A proline set between a histidine and an alanine marked the antibody's site on bacterial catechol 2,3-dioxygenase. The heavy chain of the starting Fv gathered around the loop bearing this proline, while the light chain lay against a neighbouring helix.

Target sequence: MSANVRYIVANVDDAIAFYSRTLGFNVDMHPAPGFAALSKGDLKLYLNQPGAGGAGQTMPDGAVPSPGGWNRIQLQVDDLERMVAKLKRENASFRNDIVQGQGGKQILLQDPSGNLIELFEPAR

Starting Fv: VH: EVQLVQSGAEVKKPGASVKVSCKASGYNFLQWAIHWVRQAPGQGLEWIGGISPFFGTAIYRRKFQGRVTMTADTSTSTVYMELSSLRSEDTAVYYCARDNIIYLLYWGQGTLVTVSS VL: DVQVTQSPSSLSASVGDRVTITCRSSQSLRKYLNYYSLSWYLHKPGKAPQLLIYEASNRASGVPDRFSGSGSGTDFTLTISSLQPEDFATYYCMQYLKGLYTFGQGTKVEIK

Every structure and binding effect described here was predicted by computation rather than measured. Residues are numbered sequentially along each chain, without an antibody numbering scheme. Each mutant was built on and compared with the baseline, meaning the best design up to that point.

## Mutant 1

Heavy Q31I + light E55D was disfavored by the calculation. Heavy Gln31, in CDR-H1, had hydrogen-bonded to the backbone of target Asp28 and rested against Met29, while light Glu55, in CDR-L2, had formed a salt bridge with target Arg21. Neither replacement could be placed reliably. Isoleucine lacks the amide and aspartate has a shorter reach, so either mutation may have contributed.

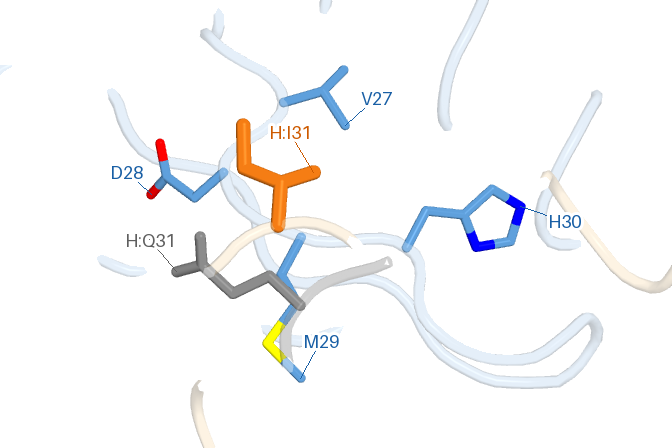
Heavy Q31I, with the old side chain in gray, the new one in orange and target Val27, Asp28, Met29 and His30 in blue. Each close-up shows one of several predicted models, with close polar atoms joined by dashes; a bond that most other predictions lack is treated as absent in the text.

## Mutant 2

The light Y96F mutant was predicted to bind more weakly. Light Tyr96, in CDR-L3, had lain against target Asp13, and the position of the phenylalanine was uncertain. Because only the hydroxyl was removed, the result suggested that a polar group was useful beside this carboxylate.

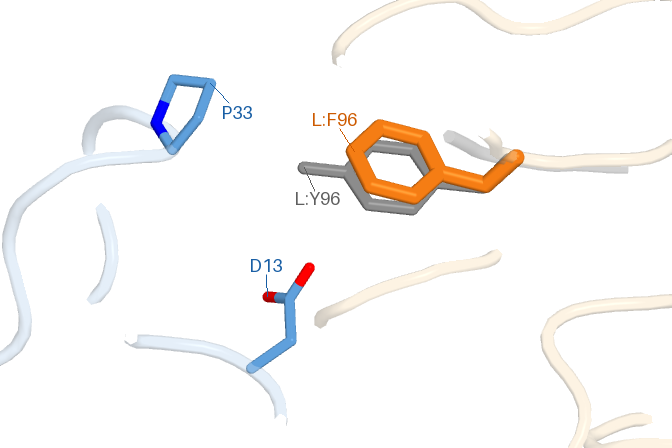
Light Y96F laid onto the baseline pose, with target Asp13 and Pro33.

## Mutant 3

With light K31L, the modelled interaction became stronger. The CDR-L1 lysine had only grazed target Asp14, whereas leucine settled against Asp13. A compact nonpolar side chain apparently fitted this end of the helix better than a flexible, poorly engaged cation. Although light Tyr35 lost its contact with target Ala17, the mutation was carried forward.

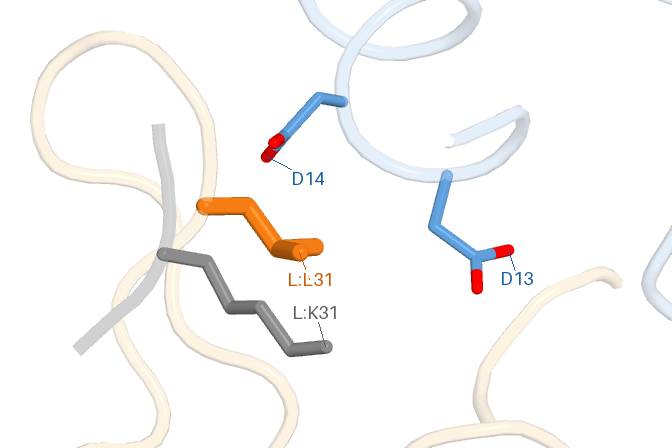
Light K31L beside target Asp13 and Asp14.

## Mutant 4

Light L31R was predicted to be deleterious. Arginine exchanged the leucine's packing against target Asp13 for a salt bridge with Asp14, and light Tyr35 regained target Ala17. The new ion pair may not have repaid the lost packing and the cost of desolvating and ordering a long, charged side chain.

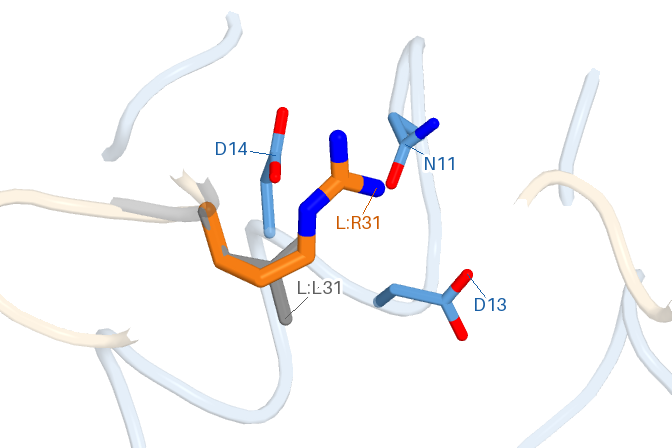
Light L31R with target Asn11, Asp13 and Asp14.

## Mutant 5

The calculation strongly disfavored heavy S52V. In CDR-H2, Ser52 had donated a hydrogen bond to the backbone of target Pro31, the proline at the heart of the loop. No dependable pose emerged for valine, which cannot make that bond and whose branched side chain may also have crowded the loop.

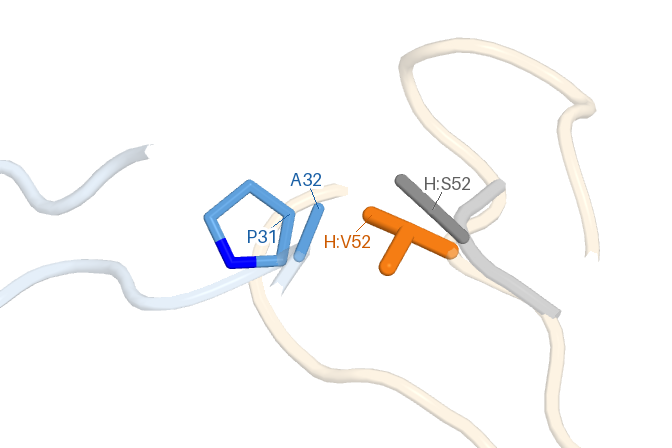
Heavy S52V superimposed on the baseline pose, with target Pro31 and Ala32.

## Mutant 6

Heavy L30R + light Y96F was predicted to be severely damaging. Heavy Leu30, in CDR-H1, had made only glancing contact with target Met29 and Pro31, while light Tyr96 in this baseline both packed against and hydrogen-bonded to target Asp13. Neither new residue was positioned with confidence. Loss of the hydroxyl probably contributed, as in mutant 2, but the arginine's share could not be separated.

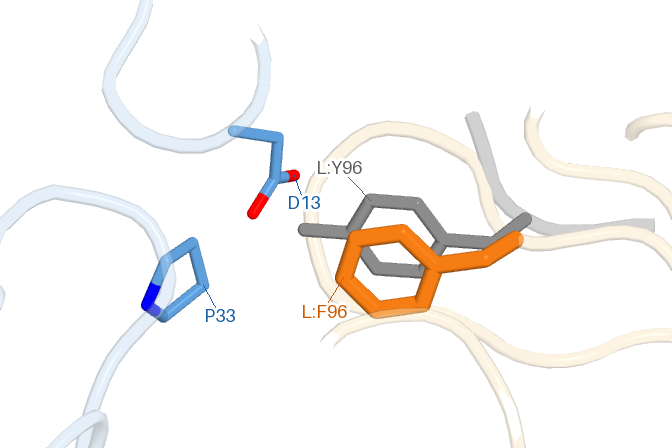
The light Y96F mutation of this pair, near target Asp13 and Pro33.

## Mutant 7

The modelled interaction weakened with heavy L30G + heavy F55L. Heavy Phe55, in CDR-H2, had spanned target Pro31, Ala32 and Phe35, of which leucine retained only Pro31. The glycine kept a marginal contact with target Met29, and heavy Ile101 lost target Ile16. Reduced coverage of the loop was a plausible cause, although glycine may also have loosened CDR-H1.

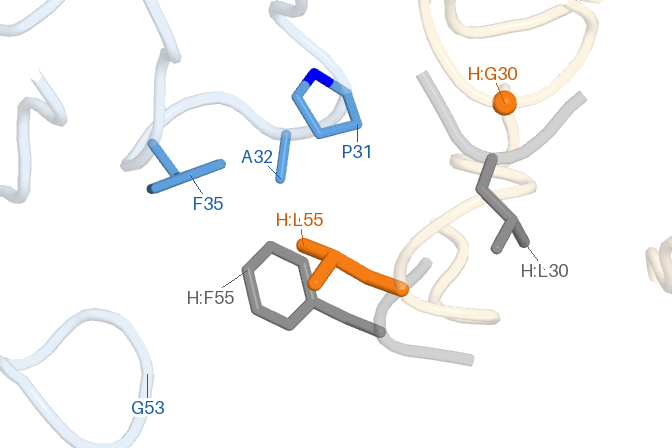
Heavy L30G + heavy F55L with target Pro31, Ala32, Phe35 and Gly53.

## Mutant 8

Heavy F55L alone was predicted to weaken binding. Leucine merely brushed target Pro31 and Ala32 and no longer reached Phe35. New contacts of heavy Ser52 with target Pro31 and of light Tyr35 with target Ala17 did not compensate. The broad aromatic face of phenylalanine seemed better suited to the proline and phenyl rings of this patch.

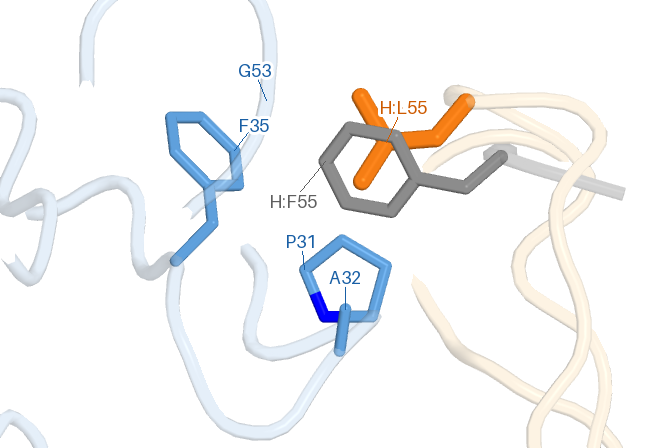
Heavy F55L near target Pro31, Ala32, Phe35 and Gly53.

## Mutant 9

The light Y32G + light L33V mutant was predicted to bind much more weakly. In CDR-L1, Tyr32 had covered target Asp14, Phe18 and Pro112 and made a backbone hydrogen bond to Asp14, while light Leu33 had leaned on target Glu90. The arrangement of the replacements remained unresolved. Shortening both neighbours presumably removed much of this CDR's contact surface.

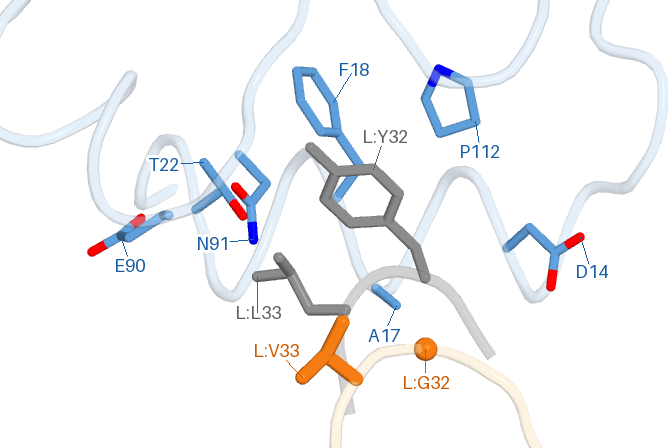
Light Y32G + light L33V with target residues including Asp14, Phe18, Glu90 and Pro112.

## Mutant 10

Light Y35I was predicted to be neutral. The CDR-L1 tyrosine had lain along target Arg21, and isoleucine kept that contact while adding Ala17. An aliphatic side chain thus appeared sufficient here, although the added contact brought no clear advantage. The baseline retained tyrosine.

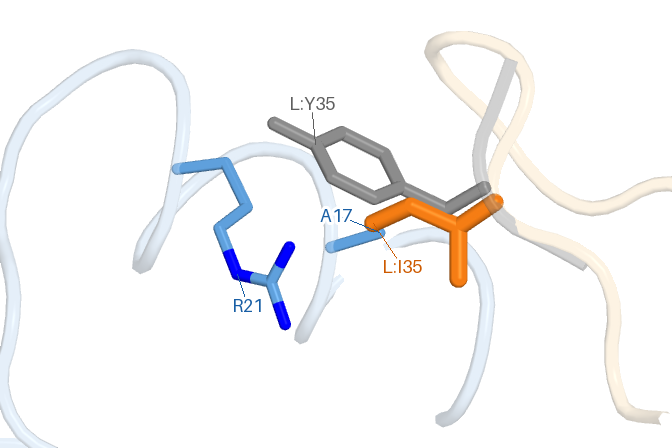
Light Y35I facing target Ala17 and Arg21.

## Mutant 11

On its own, light Y32G was disfavored by the calculation. Glycine preserved the backbone hydrogen bond to target Asp14 but gave up the ring's packing against Asp14, Phe18 and Pro112. Its neighbours partly filled in, light Leu31 reaching target Asp14 and light Leu33 reaching target Phe18 and Thr22. This may explain why the penalty was smaller than in mutant 9, where light Leu33 had also been shortened.

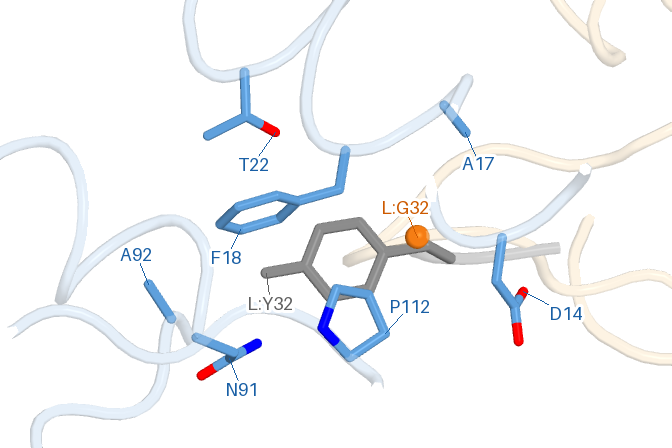
Light Y32G with target residues including Asp14, Phe18, Thr22 and Pro112.

## Mutant 12

Heavy F54K + light L33Y made the modelled interaction weaker. The lysine in CDR-H2 retained the phenylalanine's contacts with target Met29 and Pro31. Light Tyr33 kept target Glu90 and added Asn91, but light Tyr32 ceased to pack against target Asp14. Either a charge on a nonpolar patch or a disturbance of CDR-L1 could have been responsible.

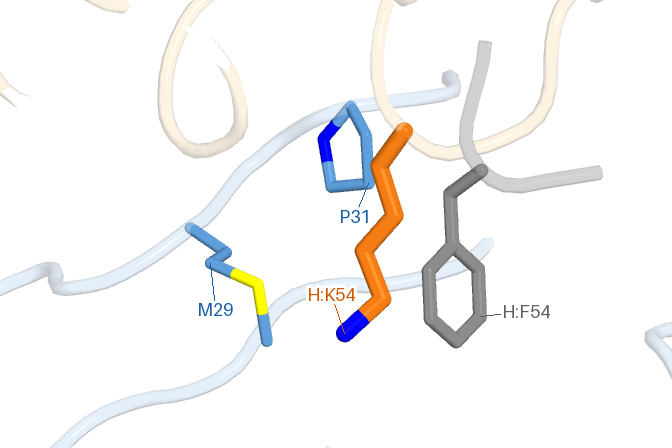
Heavy F54K against target Met29 and Pro31.

## Mutant 13

The heavy I102W mutant was predicted to bind more tightly. In CDR-H3, Ile102 had scarcely reached target Asp13, whereas tryptophan hydrogen-bonded to it and lay across Asp13, Ile16 and Ala17. The indole probably suited this mixed surface by offering an NH to the aspartate and a wide ring to its nonpolar neighbours. Heavy Ile101 lost contact with target Ile16 and His30, but the mutant became the baseline.

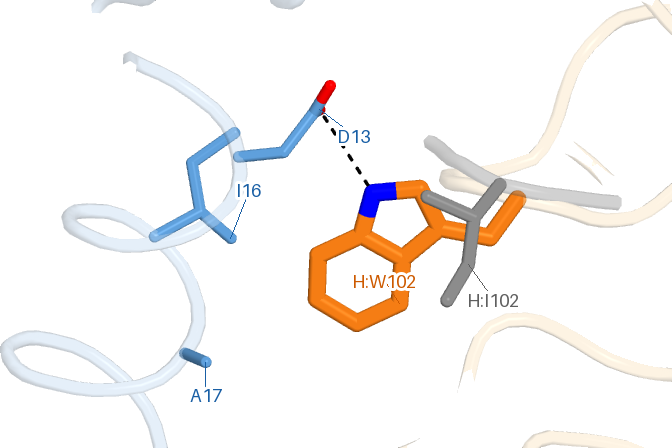
Heavy I102W with target Asp13, Ile16 and Ala17.

## Mutant 14

Heavy F29I + light Y35V was predicted to be beneficial, and both mutations were carried forward. Heavy position 29, in CDR-H1, had no persistent target contact before or after, and light Val35 touched target Ala17 and Arg21 just as the tyrosine had. The contacts therefore did not explain the gain, and neither mutation was examined alone.

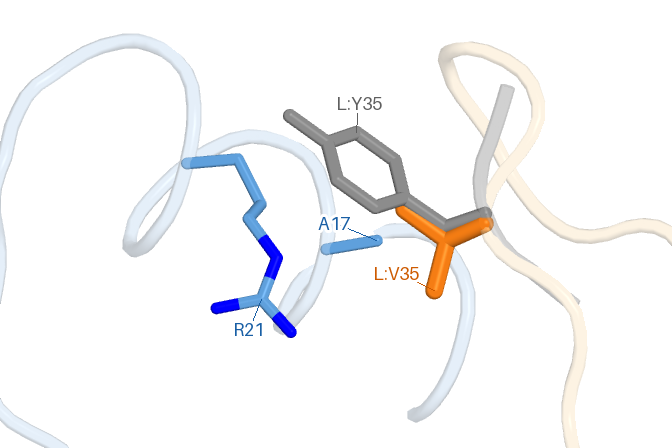
Light Y35V beside target Ala17 and Arg21.

## Mutant 15

Heavy Q31N + light L31R left the modelled interaction essentially unchanged. Asparagine kept the packing against target Met29 and the main-chain hydrogen bond with His30, but lost the bond to the Asp28 backbone. Arginine again traded target Asp13 for a salt bridge with Asp14, and light Tyr32 lost its backbone bond to that aspartate. These contacts did not reveal why the pair was tolerated when light L31R alone had been disfavored in an earlier baseline. Neither mutation was retained.

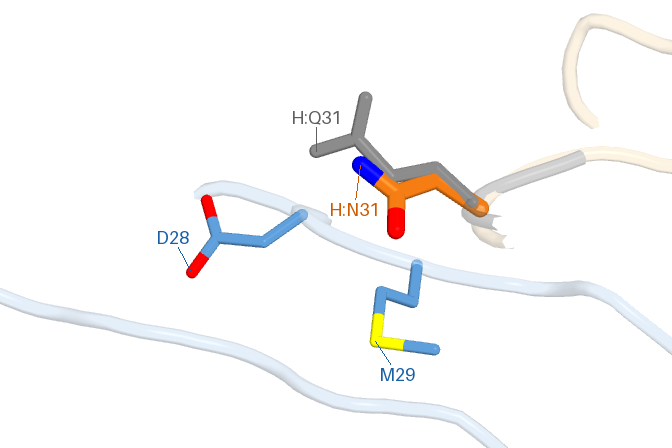
Heavy Q31N next to target Asp28 and Met29.

## Final design and preferences of the site

The best design overall was mutant 14, which differed from the start by heavy F29I + heavy I102W + light K31L + light Y35V. It was predicted to bind far more tightly than the starting Fv, and its interface was modelled with moderate confidence.

Final Fv: VH: EVQLVQSGAEVKKPGASVKVSCKASGYNILQWAIHWVRQAPGQGLEWIGGISPFFGTAIYRRKFQGRVTMTADTSTSTVYMELSSLRSEDTAVYYCARDNIWYLLYWGQGTLVTVSS VL: DVQVTQSPSSLSASVGDRVTITCRSSQSLRLYLNVYSLSWYLHKPGKAPQLLIYEASNRASGVPDRFSGSGSGTDFTLTISSLQPEDFATYYCMQYLKGLYTFGQGTKVEIK

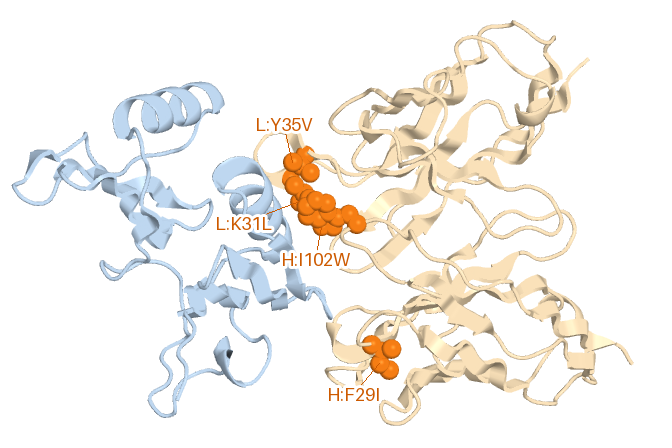
The final complex, with the target in pale blue, the Fv in pale orange and side chains that differ from the start as orange spheres.

Around the target's Pro31 loop, the predictions favored a small hydrogen-bond donor, serine, at heavy 52 and an aromatic ring at heavy 55. Heavy Phe54 on target Met29 and Pro31, heavy Gln31 along the adjoining strand and light Glu55 opposite target Arg21 also remained in the interface, although each was varied only in a double mutant.

Along the target helix, the predictions favored side chains that combined packing with a hydrogen bond to Asp13, namely tryptophan at heavy 102 and tyrosine at light 96. They also favored leucine at light 31 and a large ring at light 32 to cover target Asp14, Phe18 and Pro112, while a branched aliphatic residue sufficed at light 35. The changes to avoid, by these calculations, were replacing heavy Ser52 with a branched nonpolar residue, trimming the rings of heavy Phe55 or light Tyr32, and removing the hydroxyl of light Tyr96. A positive charge at light 31 offered no predicted advantage over leucine, despite the target aspartates beside it.